Designing a minibinder against glycine cleavage system protein H

The target is protein H of the glycine cleavage system from Lapidilactobacillus. The site is a patch of strands and adjoining loops, where hydrophobic side chains lie among charged ones.

Target sequence: MTEQTYFWQEKMANGQIKLGLNQSAREELGQVKYAELPQVDQKLAIGDTLLAVEAQKMVQDLPTPIAGRIVATHEALTTTPELLDTDDDQENWIAIVDQD

Starting binder, 93 residues: NEEEEEEKEIEKEIEKIQEKFLDLASIVREYLPEERKEFKKSFKNLYKILEEVEKDIKNIKEAKKLLKEAMKFIKKLMKKYKKKVKKKLKKLQ

Backbone model:
């Protein structure tokens, strides 16, 4: 059995975790047309929605792989969701999470 | 060749269907949030049909049959949701 993951994770120098859309997710979703971000300061448990997408191949709420408080979001995704289609972590990142 | 041209026509139709579903997704999100759960099921079911078409695109006859059924399904949903939106907007007057 294979666990489906949608996000890459990057541990930052201050210990917070940056999350973005991985290549497997981009291939599975197709072009993203609408994205809905969590709110800054929102606390997420594993399984809670990190990113809701409407894409060429899928309409789905994508669950967070980690629990924590949302410290920052990539707000540009609300107006320019196609940034998620790129293979550039500086463009396809979604949120920064504080697990403390 | 003729088979390649038929496959390109099928791919074009798949894209058209996907665009129509995304249009419906925005309508449901904006006007009918209470229908979102059922709409997501419909999207998932339709995508399974489109996957089948892609897997066996060389079977032109079967692929075209499946696309026709998918298009019929979408048109039904479009009619249903447009009617519901119209009713909802009349209530606000």

Nothing here is measured: all structures and effects on binding are computed predictions.

At the start, the binder's first helix sets Gln18 against target Gln56, Leu22 against Lys33, Glu54 and Ala55, Ala25 against Glu54, and Arg29 against Tyr34 and Glu54. On its second helix, Lys40 pairs with target Asp61, Phe43 covers Lys57, Met58 and Val59, and Tyr47 meets Lys57. Each mutant is made from, and compared with, the best design so far, called the parent sequence.

The R36P mutant's predicted grip on the target is far looser than before. Binder Arg36, in the second helix, has no steady target contact, yet with proline there the binder cannot be placed reliably. Proline lacks the backbone hydrogen a helix needs, so it probably distorts the scaffold.

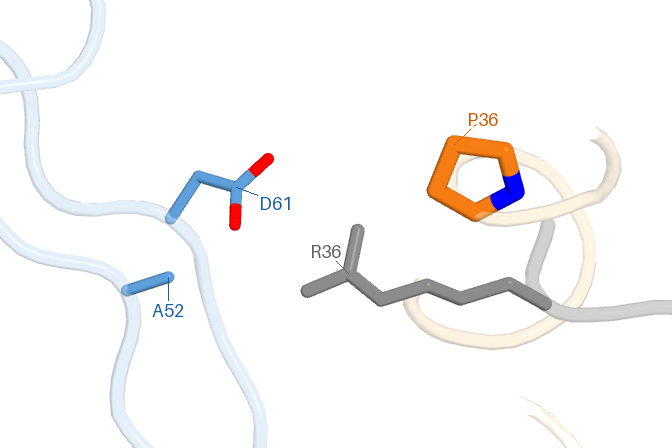
R36P is shown with the old side chain in gray, the new one in orange, and target Ala52 and Asp61 in blue. In every panel, a dashed line is a polar contact in that particular model; the text goes by what most predictions agree on, which may be fewer bonds.

With R29E, predicted binding goes down sharply. Binder Arg29 lies against target Tyr34 and forms a salt bridge with Glu54, whereas the mutant has no dependable binding position. Reversing the charge likely turns attraction to Glu54 into repulsion.

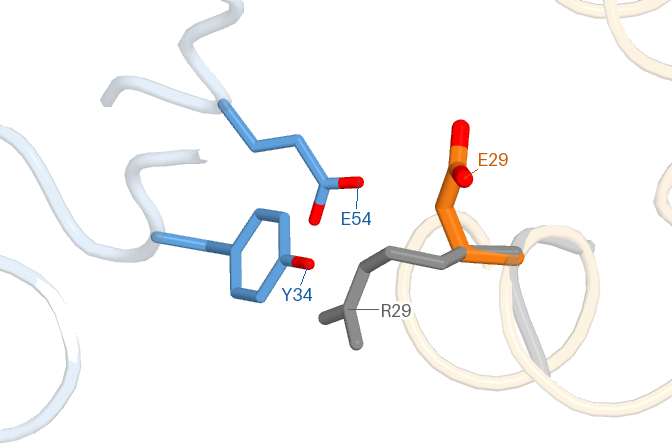
R29E is laid onto the earlier pose beside target Tyr34 and Glu54.

Carrying R29N, the binder is expected to be much weaker than the parent sequence. Again, no trustworthy complex emerges. Asparagine is short and neutral, which suggests that avoiding repulsion is not enough: the position seems to need arginine's reach, its charge, or both.

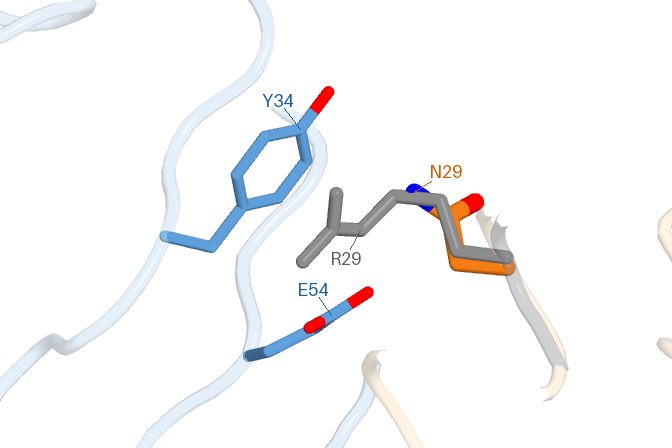
R29N is laid onto the earlier pose beside target Tyr34 and Glu54.

Relative to the parent sequence, Q18M/F43Y makes a roughly equivalent binder in the prediction. Binder Gln18 hydrogen-bonds to target Gln56, while the nonpolar Met18 only grazes that loop. Binder Tyr43 keeps phenylalanine's contacts with target Met58 and Val59 but leaves Lys57. Elsewhere, target Glu54 loses packing from binder Ala25 and Arg29 but gains a salt bridge from Arg36. Gains and losses may cancel, and neither replacement is kept.

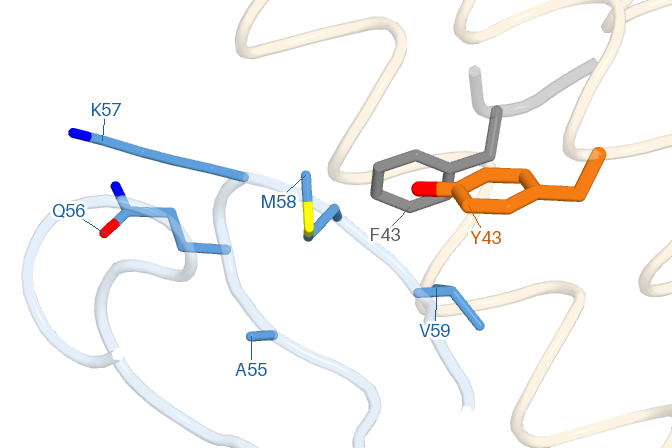
F43Y is shown with the target stretch from Ala55 to Val59.

K40R is predicted to bind better than the parent sequence. Binder Lys40 simply pairs with target Asp61. Arginine keeps that salt bridge, adds one to Glu54, hydrogen-bonds to the backbone of Val53 and Gln60, and rests on Val59. Its broad guanidinium group can serve several partners at once, which plausibly suits these strands and their acidic side chains. Binder Phe21 and Ala25 also reach target Val59, although Tyr47 leaves target Lys57. This mutant becomes the parent sequence.

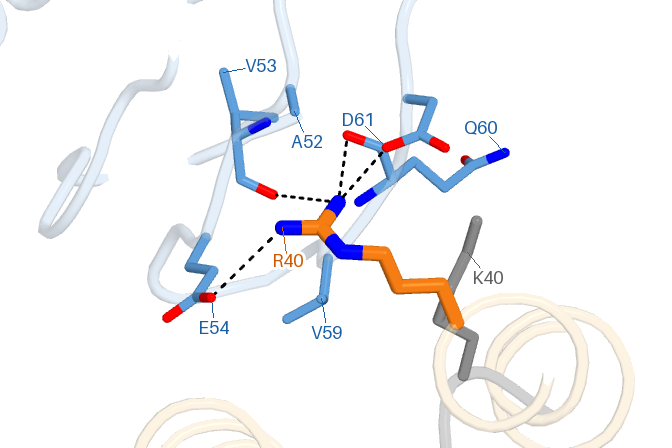
K40R is shown with target Val53, Glu54, Val59, Gln60 and Asp61.

The E11L mutant's modelled grip is looser than before. Neither glutamate nor leucine at this first-helix position makes steady contact with the target. Binder Ala25 slips off target Val59, Arg40 loses its bond to the target's Gln60 backbone, and Tyr47 regains target Lys57. The contacts do not explain how the replacement causes this, and Glu11 stays.

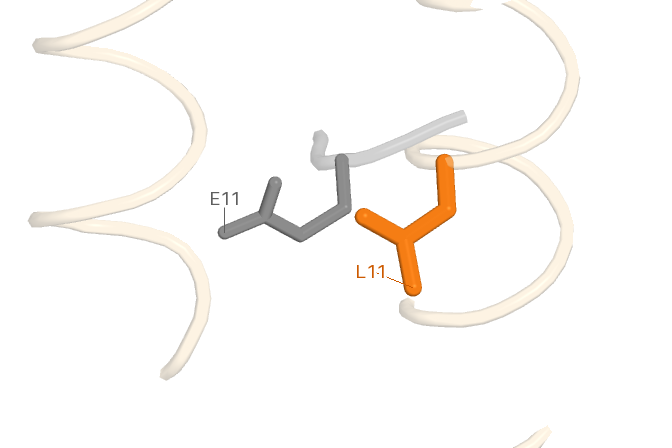
E11L is shown with no target residue close enough to draw.

With N1S/F21M, computed binding goes up substantially. The binder's first residue has no lasting target contact as either asparagine or serine. In the first helix, Phe21 touches only target Val59, whereas Met21 lies along Lys57, Met58 and Val59. Flexible methionine may follow this surface better than a rigid ring, but the replacements arrive together, so neither can take sole credit. Meanwhile, binder Arg40 trades its salt bridge with target Glu54 for one with target Glu36. Both replacements join the parent sequence.

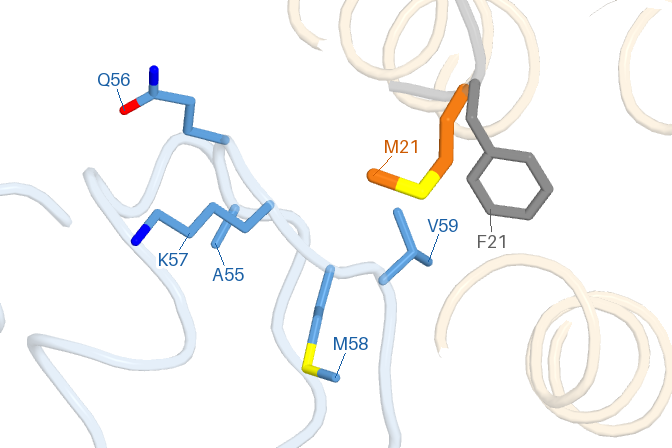
F21M is shown with the target stretch from Ala55 to Val59.

Carrying Y47H, the binder is predicted to be far weaker than the parent sequence. By now, binder Tyr47 sits against target Met58 and hydrogen-bonds to the Val59 backbone. Histidine meets Lys57 instead, and the whole binder shifts, drawing its Gln18 and Met21 off that lysine. The shorter side chain probably cannot supply tyrosine's packing and hydrogen bond together, and Tyr47 is retained.

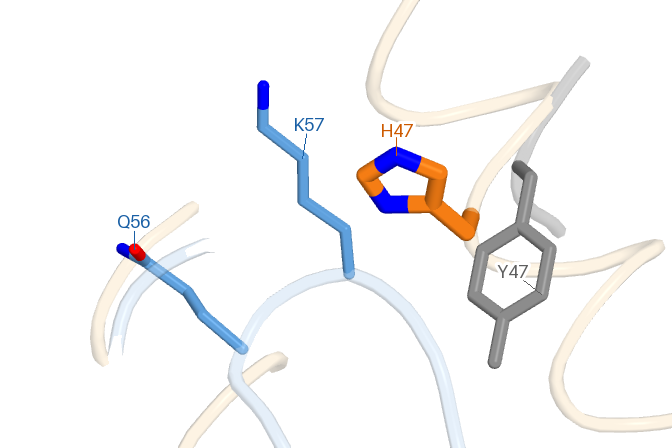
Y47H is shown near target Gln56 and Lys57, with the old binder laid onto the new pose.

Relative to the parent sequence, A25Q makes a much poorer binder in the model. Binder Ala25 tucks against target Glu54 and Val59, and with glutamine the placement of the binder becomes uncertain. There may be room here for little more than a methyl group.

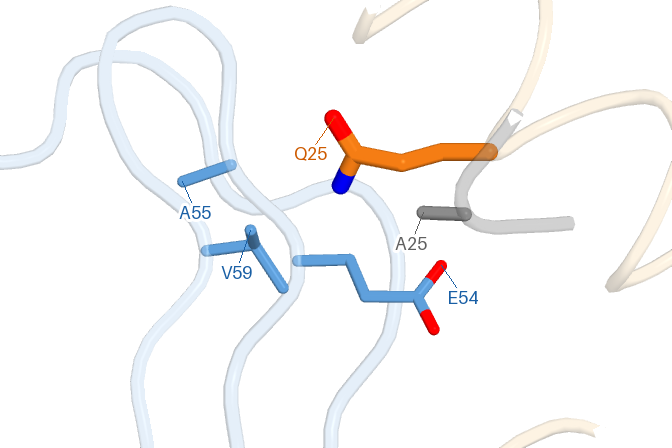
A25Q is shown with target Glu54, Ala55 and Val59.

S26A is expected to bind about as well as the parent sequence. Serine and alanine at this first-helix position both merely brush target Glu54, so the hydroxyl appears to contribute little. The parent sequence keeps Ser26.

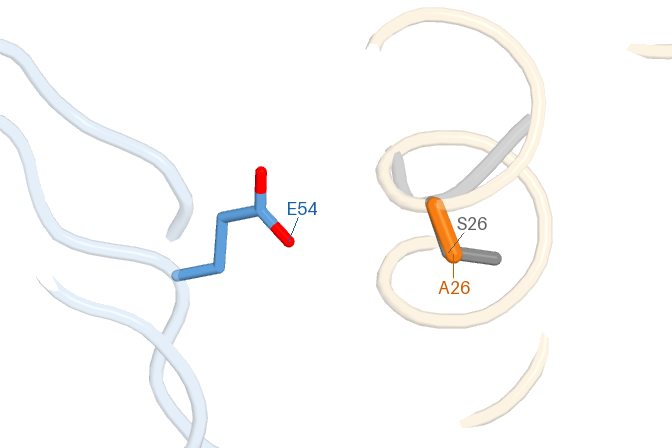
S26A is shown with target Glu54.

The A25L mutant's computed grip is much looser than before. Leucine still touches target Glu54 and Val59, and binder Arg36 and Arg40 gain salt bridges to Glu54. However, binder Gln18 loses target Lys57, and Met21 loses Lys57 and Met58. The extra bulk seems to lever that part of the first helix away, and the replacement is dropped.

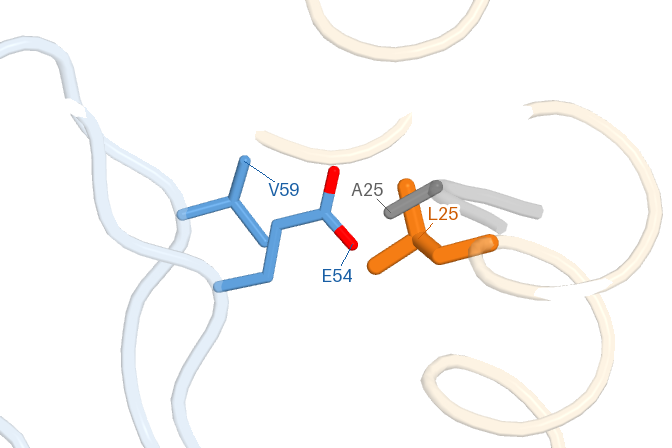
A25L is shown with target Glu54 and Val59.

With R36E, predicted binding goes down. In the current parent sequence, binder Arg36 forms a salt bridge with target Glu36, which happens to share its number. The replacement puts acid beside acid, and binder Arg40 also loses its bridge to that target glutamate. Repulsion is the likely cause, and the parent sequence is unchanged.

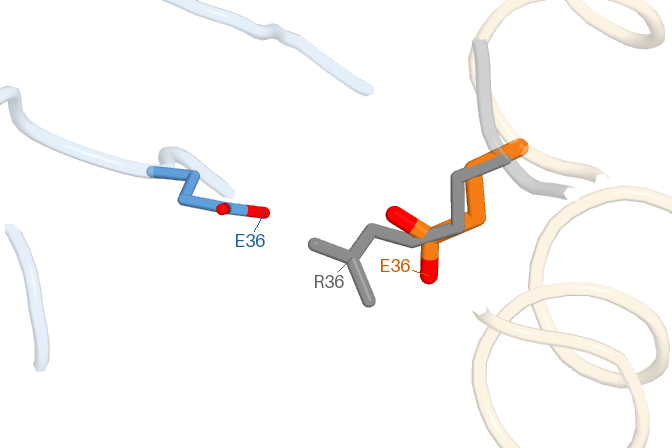
The binder's R36E is shown with the target's Glu36.

Carrying A25F, the binder is modelled as far weaker than the parent sequence. The ring keeps alanine's contacts with target Glu54 and Val59, but binder Gln18 again parts from target Lys57, and Met21 from Lys57 and Met58. Since polar, aliphatic and aromatic replacements all fare badly here, size is the likeliest problem.

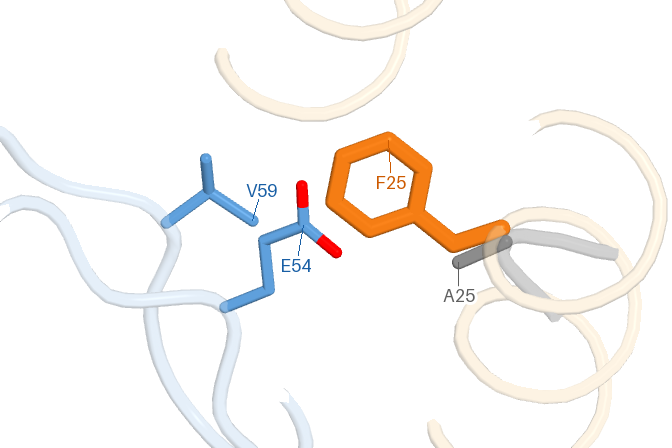
A25F is shown near target Glu54 and Val59, with the old binder laid onto the new pose.

Relative to the parent sequence, R29Q is predicted to make a far poorer binder. Glutamine gives up arginine's contacts with target Tyr34 and Glu54 and only skims Lys33. The binder moves, losing contacts with the target loop at Gln56 and Lys57. A longer amide is thus no rescue, which supports the idea that the salt bridge helps position the first helix.

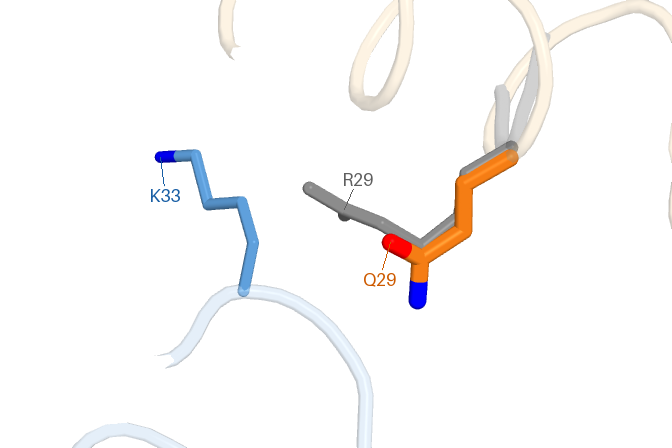
R29Q is shown near target Lys33, with the old binder laid onto the new pose.

R36A is computed to bind better than the parent sequence. Alanine makes no steady target contact, and target Glu36 loses its salt bridges with binder Arg36 and Arg40. Binder Phe43 settles onto target Val59 as Ala25 leaves it. These contacts do not readily explain the gain. Exposed salt bridges are often worth little, and alanine may suit the position by supporting the helix, unlike proline, without glutamate's repulsion. R36A joins the parent sequence.

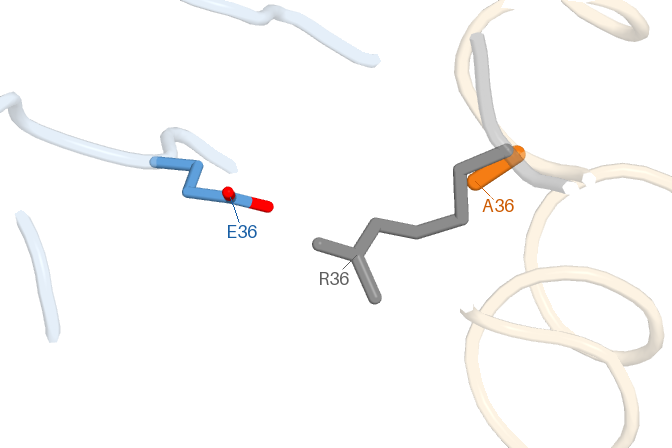
The binder's R36A is shown with the target's Glu36.

The L22Y/A25Y mutant's predicted grip is far looser than before. Binder Leu22 lies against target Glu54 and Ala55, and Ala25 against Glu54, but with the tyrosines no reliable arrangement is found. Crowding at position 25 would fit the earlier mutants, although the effect of L22Y cannot be separated out. Neither replacement is kept.

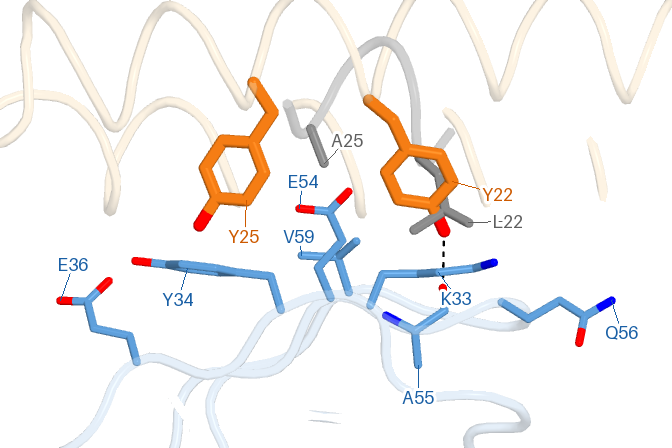
L22Y/A25Y is shown with target residues including Lys33, Tyr34, Glu54, Ala55 and Val59.

The best design overall carries N1S/F21M/R36A/K40R. It is predicted to bind far better than the starting binder, and its interface is modelled with confidence.

Final sequence: SEEEEEEKEIEKEIEKIQEKMLDLASIVREYLPEEAKEFRKSFKNLYKILEEVEKDIKNIKEAKKLLKEAMKFIKKLMKKYKKKVKKKLKKLQ

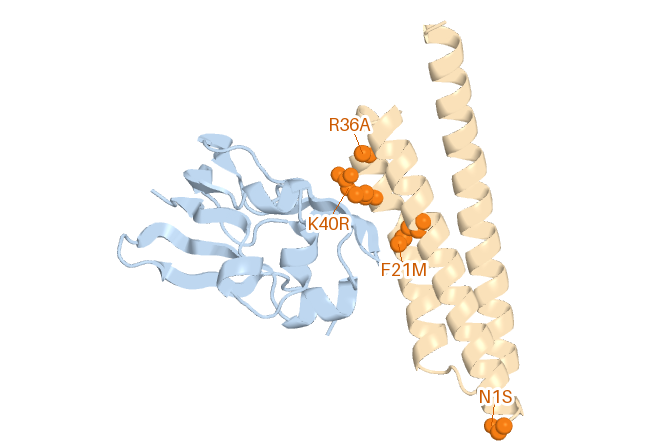
The final complex shows the target in pale blue and the binder in pale orange, with side chains that differ from the start as orange spheres.

The predictions favor a binder that covers the target from Glu54 to Asp61, with an arginine at each of those acids. Binder Arg29 pairs with Glu54 and lies against Tyr34, while binder Arg40 pairs with Asp61 and lies along Val59 and Gln60. The second helix also supplies aromatic packing, with Phe43 on target Val59 and Tyr47 on Met58, the tyrosine adding a hydrogen bond to the Val59 backbone. On the first helix, the favored design has Gln18 on target Gln56 and Lys57, Leu22 on Glu54 and Ala55, and a flexible Met21, tested only alongside Ser1, along Lys57 to Val59. Small alanines are preferred at binder positions 25 and 36.

In the binder, the predictions argue against bulk at position 25, an acid or neutral amide at 29, proline or glutamate at 36, histidine at 47 and, for unclear reasons, leucine at 11.